Nanobody variants against a nucleotidyltransferase family protein

The target was a nucleotidyltransferase family protein from Verrucomicrobiota: MHIRGKPDRRGTRNYRNPSSGLRRGLPSLLIGANAVIMLGHIRNTIDLDLLVPEYARSEWLDLLRDLGYRFFDGAAAFAQFEPLDKTGSPVDLMFVEQSTWEKLKKGAKEMDLGGERVLLPRPEYLVALKLHAAASPTRSKPEVDWEDIRQIVRIAALDPAEESFRALILRYGGEDALAKIQSFSREK

The starting nanobody, numbered sequentially along the chain, was: ELQLVESGGGLVQAGGSLTVSCAASGKTLSNYVMGWSRQAPGKERELVAGINFGGITFYADTVKGRFTISRDNAKNTLYLQMNSLKPEDTAMYYCAADQFPLDPDDADYWGQGTQVTVSG

Here is the predicted structure of the unmutated complex.
């Protein structure tokens, strides 16, 4: 069926909005810079980064194609899309296995992004994802990831001495990352 | 489906060295945190070493300085080099993999284990 719905008021529905997955019954978690901004950190971004389960890959690809996005790069674990309309923002999908999806979704909070409901993972998990990204040898600006980590820890009041978070930091960033994150408390 | 098969276990004299391997198939290791856990008879399973896909490693205090974890992505294989082995290192050694998070009790993929026995 070809649908040209109009946006409803306060909860504006946008048929071209790639964040509309939850409303359409498609699973996703908001990650990356937009997730950090939703926590309360002010910074610029133009890209939308979504983490989605692998079992929903074909449905997400179909959704983005229908929303006027073109696939332009990818691998087994990710797909990158650019909008055909220059007014849209690029979209990156990160694919994870169902068990990983269930772990990351646990404790996720529903939030509003530009009139669409989105799911935000726990702040501890956003730190782990940022540590993973910052450790990549091909990461061009790891200092941005580190500023995001610092702000997530501050805004969410995360305690790096708490055993489960400490273990998570060690597994994704090692002893150096733990020492660095623990130093953030001295900065106020 | 990621499948993990350990090998290289055996009997070794105290003070000796041994390398165990974990061959992965079905998927590449590029998006997994990998680790080695061990379980001695009558004891709980212990995560002894881990490595993320960026090469950052971590070790239990009981093996730090003696064991080295490494990964060869081209061969899709995880290794644990064990030096200065002690009788208390005797255990079944398991390879584990998880995209998030690696936890001795909650990893998604496990091998069947390889026995390491340290005598003397």
């Amino acid at each position: 069926m070809h649908i040209r719905g109009k946006p409803d008021r306060r909860g504006t529905r946008n048929y071209r909005n790639p964040s509309s997955g939850l409303r359409r019954g498609l699973p996703s978690l908001l990650i990356g810079a937009n997730a950090v901004i939703m926590l309360g950190h002010i910074r610029n971004t133009i890209d939308l980064d979504l983490l989605v389960p692998e079992y929903a890959r074909s449905e997400w690809l179909d959704l983005l194609r229908d929303l006027g996005y073109r696939f332009f790069d990818g691998a087994a674990a990710f797909a990158q899309f650019e909008p055909l309309d220059k007014t849209g923002s690029p979209v990156d999908l990160m694919f994870v296995e169902q068990s990983t999806w269930e772990k990351l979704k646990k404790g996720a909070k529903e939030m509003d992004l530009g009139g669409e409901r989105v799911l935000l993972p726990r702040p501890e998990y956003l730190v782990a994802l940022k540590l993973h990204a910052a450790a990549s040898p091909t990461r061009s600006k790891p200092e941005v990831d580190w500023e995001d980590i610092r702000q997530i820890v501050r805004i969410a009041a995360l305690d790096p001495a708490e055993e489960s978070f400490r273990a998570l930091i060690l597994r994704y960033g090692g002893e150096d990352a733990l020492a660095k994150i623990q130093s953030f408390s001295r900065e106020k | 489906e990621l499948q993990l098969v350990e090998s290289g276990g055996g009997l070794v004299q105290a003070g000796g060295s041994l390398t165990v391997s974990c061959a992965a198939s079905g998927k590449t290791l590029s998006n997994y945190v990998m680790g080695w856990s061990r379980q001695a008879p009558g004891k709980e399973r212990e995560l002894v070493a881990g490595i993320n896909f960026g090469g950052i490693t971590f070790y239990a205090d009981t093996v730090k300085g003696r064991f080295t974890i490494s990964r060869d992505n081209a061969k899709n294989t995880l290794y644990l080099q064990m030096n200065s082995l002690k009788p208390e290192d005797t255990a079944m050694y398991y390879c584990a993999a998880d995209q998030f998070p690696l936890d001795p009790d909650d990893a998604d993929y496990w091998g069947q284990g390889t026995q390491v026995t340290v005598s003397g």

All structures and binding effects described here were predicted, not measured.

The first design made D98L in the binder's CDR3, where Asp98 formed a salt bridge with target Lys103. With this edit, recognition of the target was predicted to deteriorate sharply, and the starting sequence remained the reference. No reliable binding pose emerged. Leucine cannot pair with a lysine's charge, so loss of the bridge was a plausible cause.

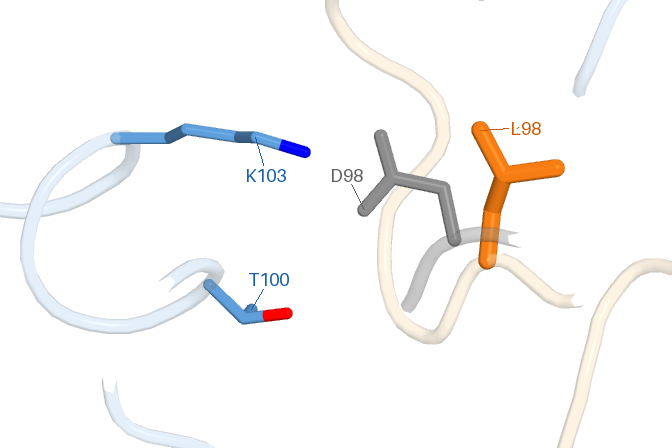
D98L beside target Thr100 and Lys103, with the old side chain gray, the new one orange and target residues blue, as in every close-up. Each close-up shows one of several predicted models, with close polar atoms joined by dashes; the text follows the consensus of the predictions, so the two can differ.

N52F replaced a CDR2 asparagine that hydrogen-bonded to the backbone of target Tyr172. The computed binding verdict was unfavorable, and the edit was dropped. The complex could not be modelled with confidence, but a phenyl ring is bulkier than the amide and cannot supply its hydrogen bond.

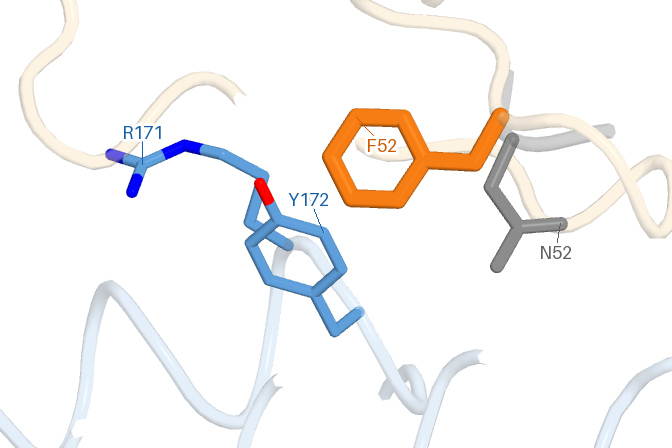
N52F with target Arg171 and Tyr172.

D98E+Q99Y changed both the partner of target Lys103 and binder Gln99, which lay against target Glu97 and Thr100, hydrogen-bonding to the Glu97 backbone and to Thr100. Versus the reference, the pair was predicted to bind worse and was not kept. Its placement was uncertain, and the effect of the longer acid could not be separated from that of the larger ring.

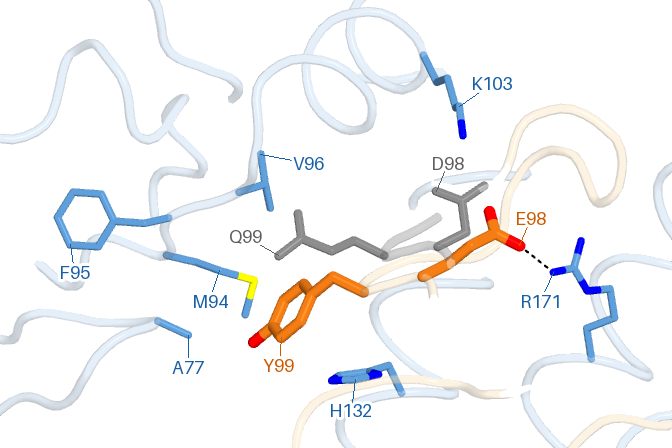
D98E+Q99Y with target Ala77, Met94, Phe95, Val96, Lys103, His132 and Arg171.

F53G removed a CDR2 ring that rested on target His132. Recognition was predicted to improve, and this design became the reference. Gly53 made no lasting contact, and binder Asp106 lost its backbone hydrogen bond to target Lys103, so the contacts did not explain the gain. Glycine may have relieved crowding or let the loop turn more easily.

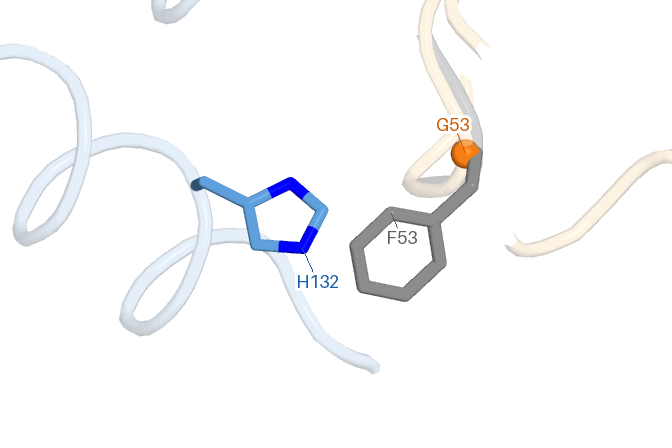
F53G with target His132.

P101V altered a CDR3 proline that packed against target Arg171 and hydrogen-bonded through its backbone to Tyr172. The modelled verdict on binding was unfavorable, so proline stayed. Val101 only grazed target Leu168, Arg171 and Tyr172. Binder Phe100 switched its backbone hydrogen bond from target Lys103 to Tyr172, and binder Leu102 lost its packing on target Lys103 and Tyr125. The rigid proline probably held its neighbors in place.

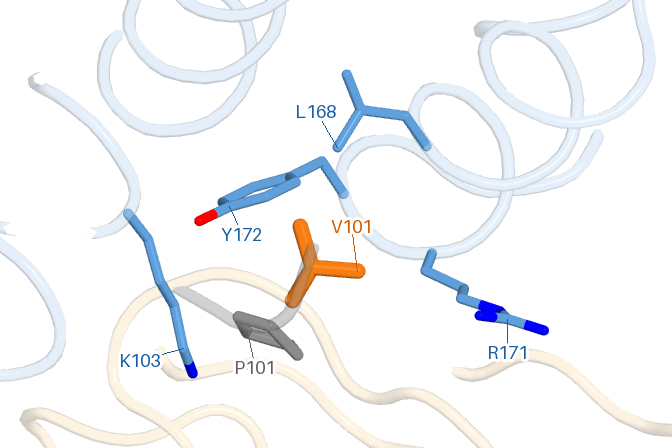
P101V with target Lys103, Leu168, Arg171 and Tyr172.

D108Y replaced a CDR3 aspartate that hydrogen-bonded to target Ser99 but sat near the like charge of Glu97. Compared with the reference, it was expected to bind worse and was set aside. Tyr108 leaned on Ser99 without the hydrogen bond. Binder Asp98 and Asp106 gained contacts, but binder Tyr32 lost its packing on target Glu97, and Gln99 lost its hold on target Thr100. These losses apparently outweighed any relief of repulsion.

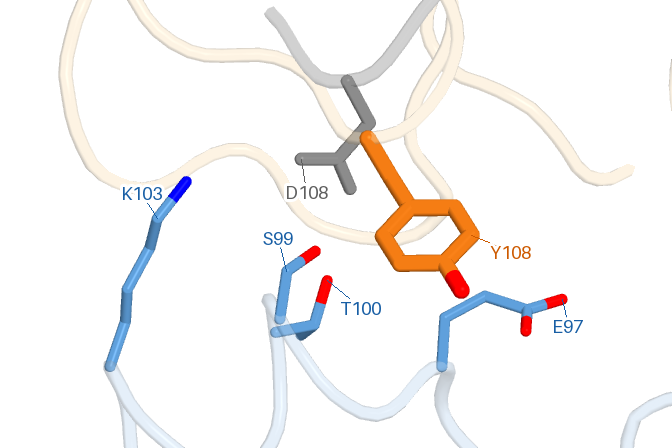
D108Y with target Glu97, Ser99, Thr100 and Lys103.

Q99L+P104A changed the glutamine bonded to target Glu97 and Thr100, along with a CDR3 proline that merely brushed target Arg171. With both edits made, predicted recognition deteriorated greatly, and neither was kept. There was no dependable pose. Losing the glutamine's polar amide was a likely cost, although the alanine could also have loosened the loop.

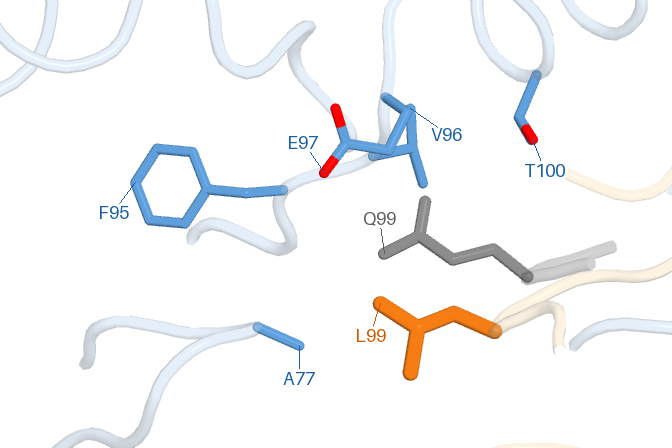
Q99L with target Ala77, Phe95, Val96, Glu97 and Thr100.

Q99S shortened the same glutamine, which spanned target Glu97 and Thr100. For this edit the predicted binding verdict was unfavorable, and the reference stood. Ser99 kept a hydrogen bond to Thr100 but lost the packing and the bond to the Glu97 backbone, while binder Phe100 lost its backbone bond to target Lys103. Polarity alone seemed insufficient without glutamine's reach.

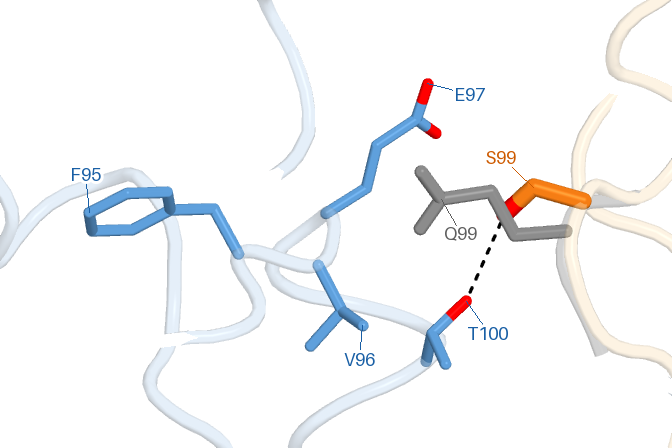
Q99S with target Phe95, Val96, Glu97 and Thr100.

L102E put an acid where the CDR3 leucine lay against target Lys103 and Tyr125. Versus the reference, it was modelled to bind about equally well and was not adopted. Glu102 still packed against Lys103, formed a salt bridge with target Lys106 and hydrogen-bonded to Tyr125, but binder Phe100 lost contact with target Leu129. The polar gains may have been offset by that loss and by the cost of stripping water from a charge.

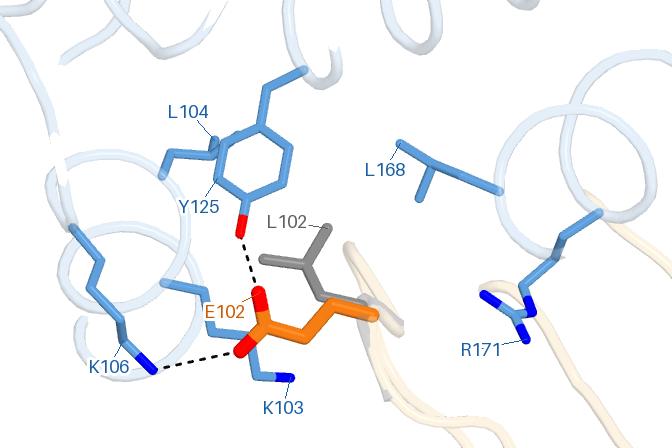
L102E with target Lys103, Leu104, Lys106, Tyr125, Leu168 and Arg171.

P101N exchanged the proline touching target Arg171 and Tyr172 for a small polar residue. Recognition was expected to deteriorate, and proline was retained. Asn101 still packed against Arg171 but lost the backbone bond to Tyr172. Binder Asp106 regained its backbone bond to target Lys103, while that of Phe100 again moved from Lys103 to Tyr172, suggesting a shifted loop, as with valine.

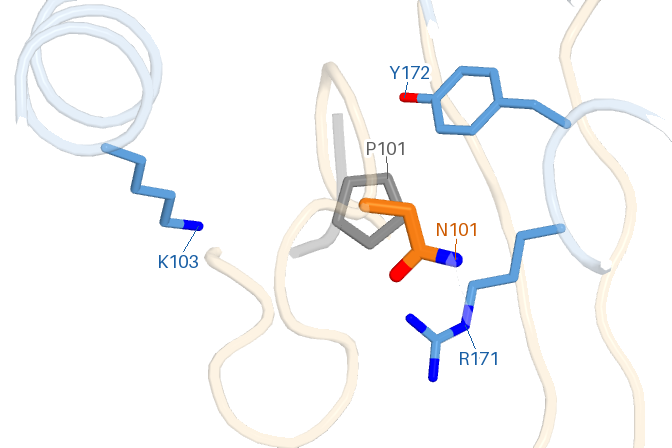
P101N with target Lys103, Arg171 and Tyr172.

L102I swapped the leucine resting on target Lys103 and Tyr125 for its isomer. The computed binding verdict was favorable, and the edit joined F53G in the reference. Ile102 kept both contacts, and binder Asp106 gained a salt bridge with Lys103. The different branching may have adjusted the loop enough to bring those charges together.

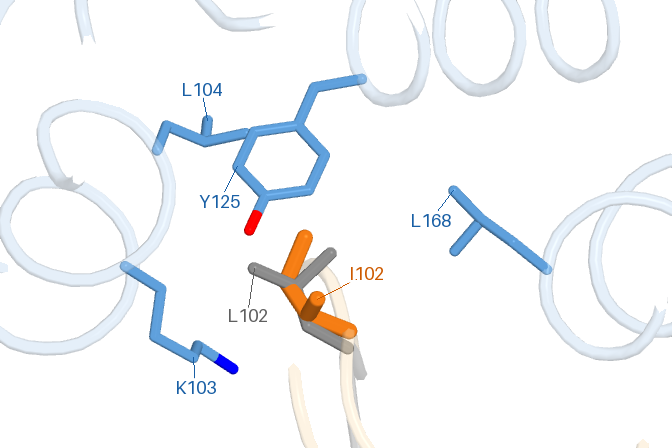
L102I with target Lys103, Leu104, Tyr125 and Leu168.

N52W+F100L edited two loops. Binder Asn52 hydrogen-bonded to the backbones of target Arg171 and Tyr172, while Phe100 nestled among target Leu104, Ala128, Leu129 and Tyr172, its backbone bonded to Lys103. Against the reference, the design was predicted to bind far worse and was discarded. No trustworthy pose was found. Tryptophan may have crowded its site or leucine underfilled the hydrophobic pocket, but neither edit was tested alone.

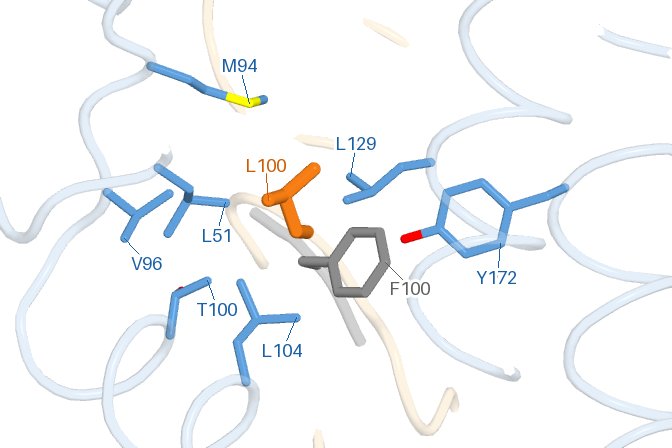
F100L with target Leu51, Met94, Val96, Thr100, Leu104, Leu129 and Tyr172.

I102L+D103E restored leucine where Ile102 touched target Lys103 and Tyr125, and lengthened a CDR3 aspartate whose backbone hydrogen-bonded to target Arg171. With these edits, predicted recognition improved, and the design became the reference. Leu102 packed against target Leu104 as well as Lys103 and Tyr125, whereas Glu103 only skimmed Tyr125 and Arg171. Binder Phe100 reached target His132, and Gln99 lost its packing on target Thr100. Only D103E distinguished this design from the earlier F53G reference, which pointed to the glutamate as the source of the gain, perhaps through loop shape.

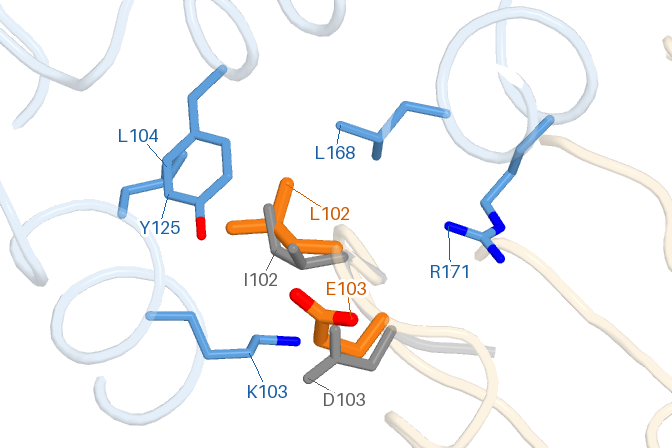
I102L+D103E with target Lys103, Leu104, Tyr125, Leu168 and Arg171.

Y32H changed a CDR1 tyrosine that both lay against target Glu97 and hydrogen-bonded to it. The modelled binding verdict was neutral, and tyrosine stayed. His32 preserved the hydrogen bond without the packing, suggesting that a donor for the acid mattered more here than ring size.

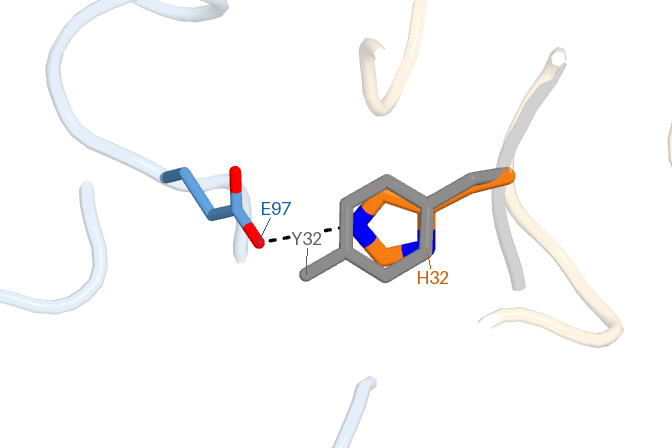
Y32H with target Glu97.

F58Y+Y109M altered a CDR2 phenylalanine resting on target Arg171 and a CDR3 tyrosine hydrogen-bonded to target Glu97. Relative to the reference, the pair was computed to bind much worse and was dropped. Tyr58 lay on target Leu170 instead, and Met109 found no stable partner. Binder Gln99 lost its packing on Glu97, and Phe100 traded target Lys103 and Leu104 for Met94, Val96 and Thr100. Either edit could have caused this apparent slippage.

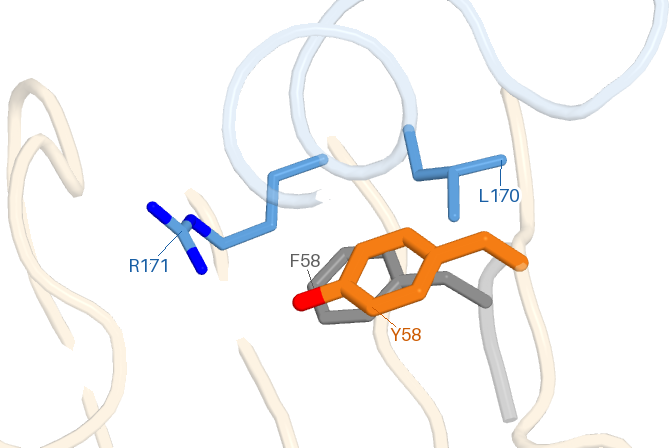
F58Y with target Leu170 and Arg171.

N52R placed a long, positive side chain where Asn52 hydrogen-bonded to the backbone of target Arg171. Recognition was predicted to deteriorate severely, so asparagine remained. Arg52 hydrogen-bonded to target His132 and the Tyr172 backbone and packed against Tyr172, while binder Glu103 gained a backbone bond to Arg171. However, binder Phe100 left target Leu104 and Ala128 for Met94 and Thr100. The extra polar contacts seemingly came at the price of unseating that ring.

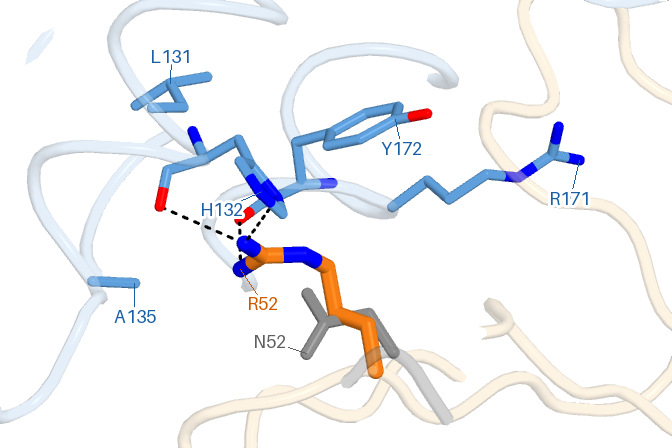
N52R with target Leu131, His132, Ala135, Arg171 and Tyr172.

P101F put an aromatic ring in place of Pro101, which in this reference packed against target Arg171 and made backbone hydrogen bonds to both Arg171 and Tyr172. The predicted binding verdict was strongly unfavorable, and the edit was not kept. Phe101 retained only the bond to Arg171, and binder Asn52 lost its own bond to that residue. Binder Phe100 gave up target Lys103 and Ala128 for Val96, Thr100 and a backbone bond to Tyr172. Added bulk probably compounded the loss of rigidity.

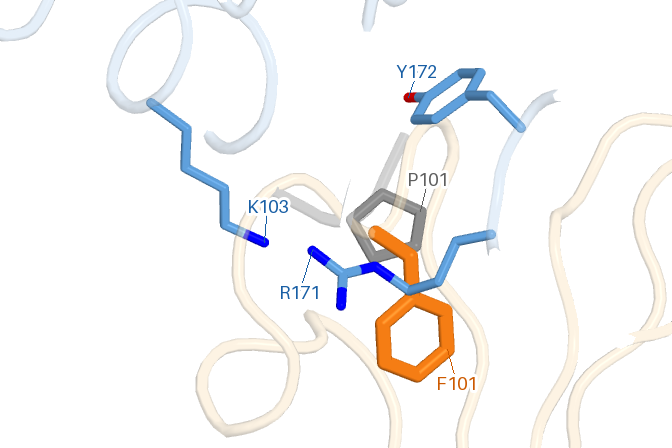
P101F with target Lys103, Arg171 and Tyr172.

P101Y substituted tyrosine for the same proline against target Arg171 and Tyr172. Versus the reference, it was expected to bind far worse and was left behind. Tyr101 kept just the backbone bond to Arg171. Binder Gln99 and Phe100 gained packing on target Thr100, but Asn52 and Phe100 lost their hydrogen bonds, Tyr32 lost its packing on target Glu97, and framework Lys64 approached the like charge of target Arg166. A large ring again appeared to displace the binder.

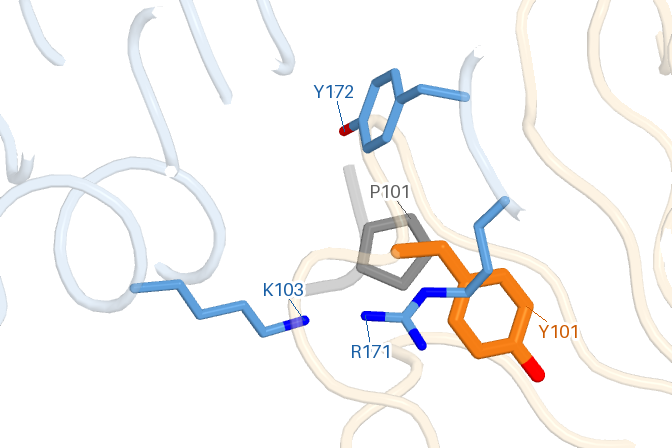
P101Y with target Lys103, Arg171 and Tyr172.

The best design overall carried F53G+D103E, with position 102 back at its original leucine. It was predicted to bind far better than the start, with a confidently modelled interface.

Its sequence was: ELQLVESGGGLVQAGGSLTVSCAASGKTLSNYVMGWSRQAPGKERELVAGINGGGITFYADTVKGRFTISRDNAKNTLYLQMNSLKPEDTAMYYCAADQFPLEPDDADYWGQGTQVTVSG

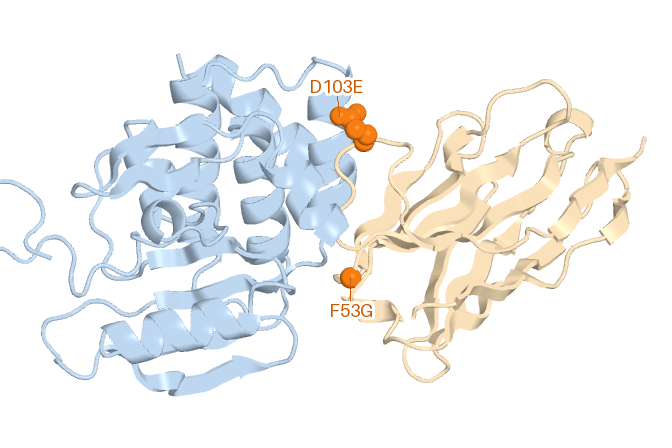
The whole final complex, with the target pale blue, the binder pale orange and the side chains that differ from the start as orange spheres.

The predictions favored a binder whose CDR3 sat snugly against the target's helices. That meant a large hydrophobic ring, Phe100, among target Leu104, Ala128, Leu129, His132 and Tyr172, and a rigid Pro101 against target Arg171. Binder position 102 accepted leucine, isoleucine or glutamate, each able to pack along target Lys103. Glycine at 53 and glutamate at 103 were preferred despite making little direct contact.

Around this core, the favored design met target Lys103 with the acids Asp98 and Asp106, and target Glu97 with Lys27 and the hydrogen-bond donors Tyr32 and Tyr109, with histidine tolerated at 32. Binder Gln99 had the length and polarity to link target Glu97 and Thr100, and Asp108 bonded to target Ser99. Along the target's Arg171 to Glu175 stretch, the binder offered a compact Asn52, hydrophobic packing from Val33, Ile56 and Phe58, and a salt bridge from Lys64.

The predictions argued against replacing binder Pro101, enlarging Asn52, shortening Gln99, or exchanging Asp98 or Asp108 for bulky uncharged residues. They also gave little reason to value added contacts when those came with Phe100 shifting out of its pocket.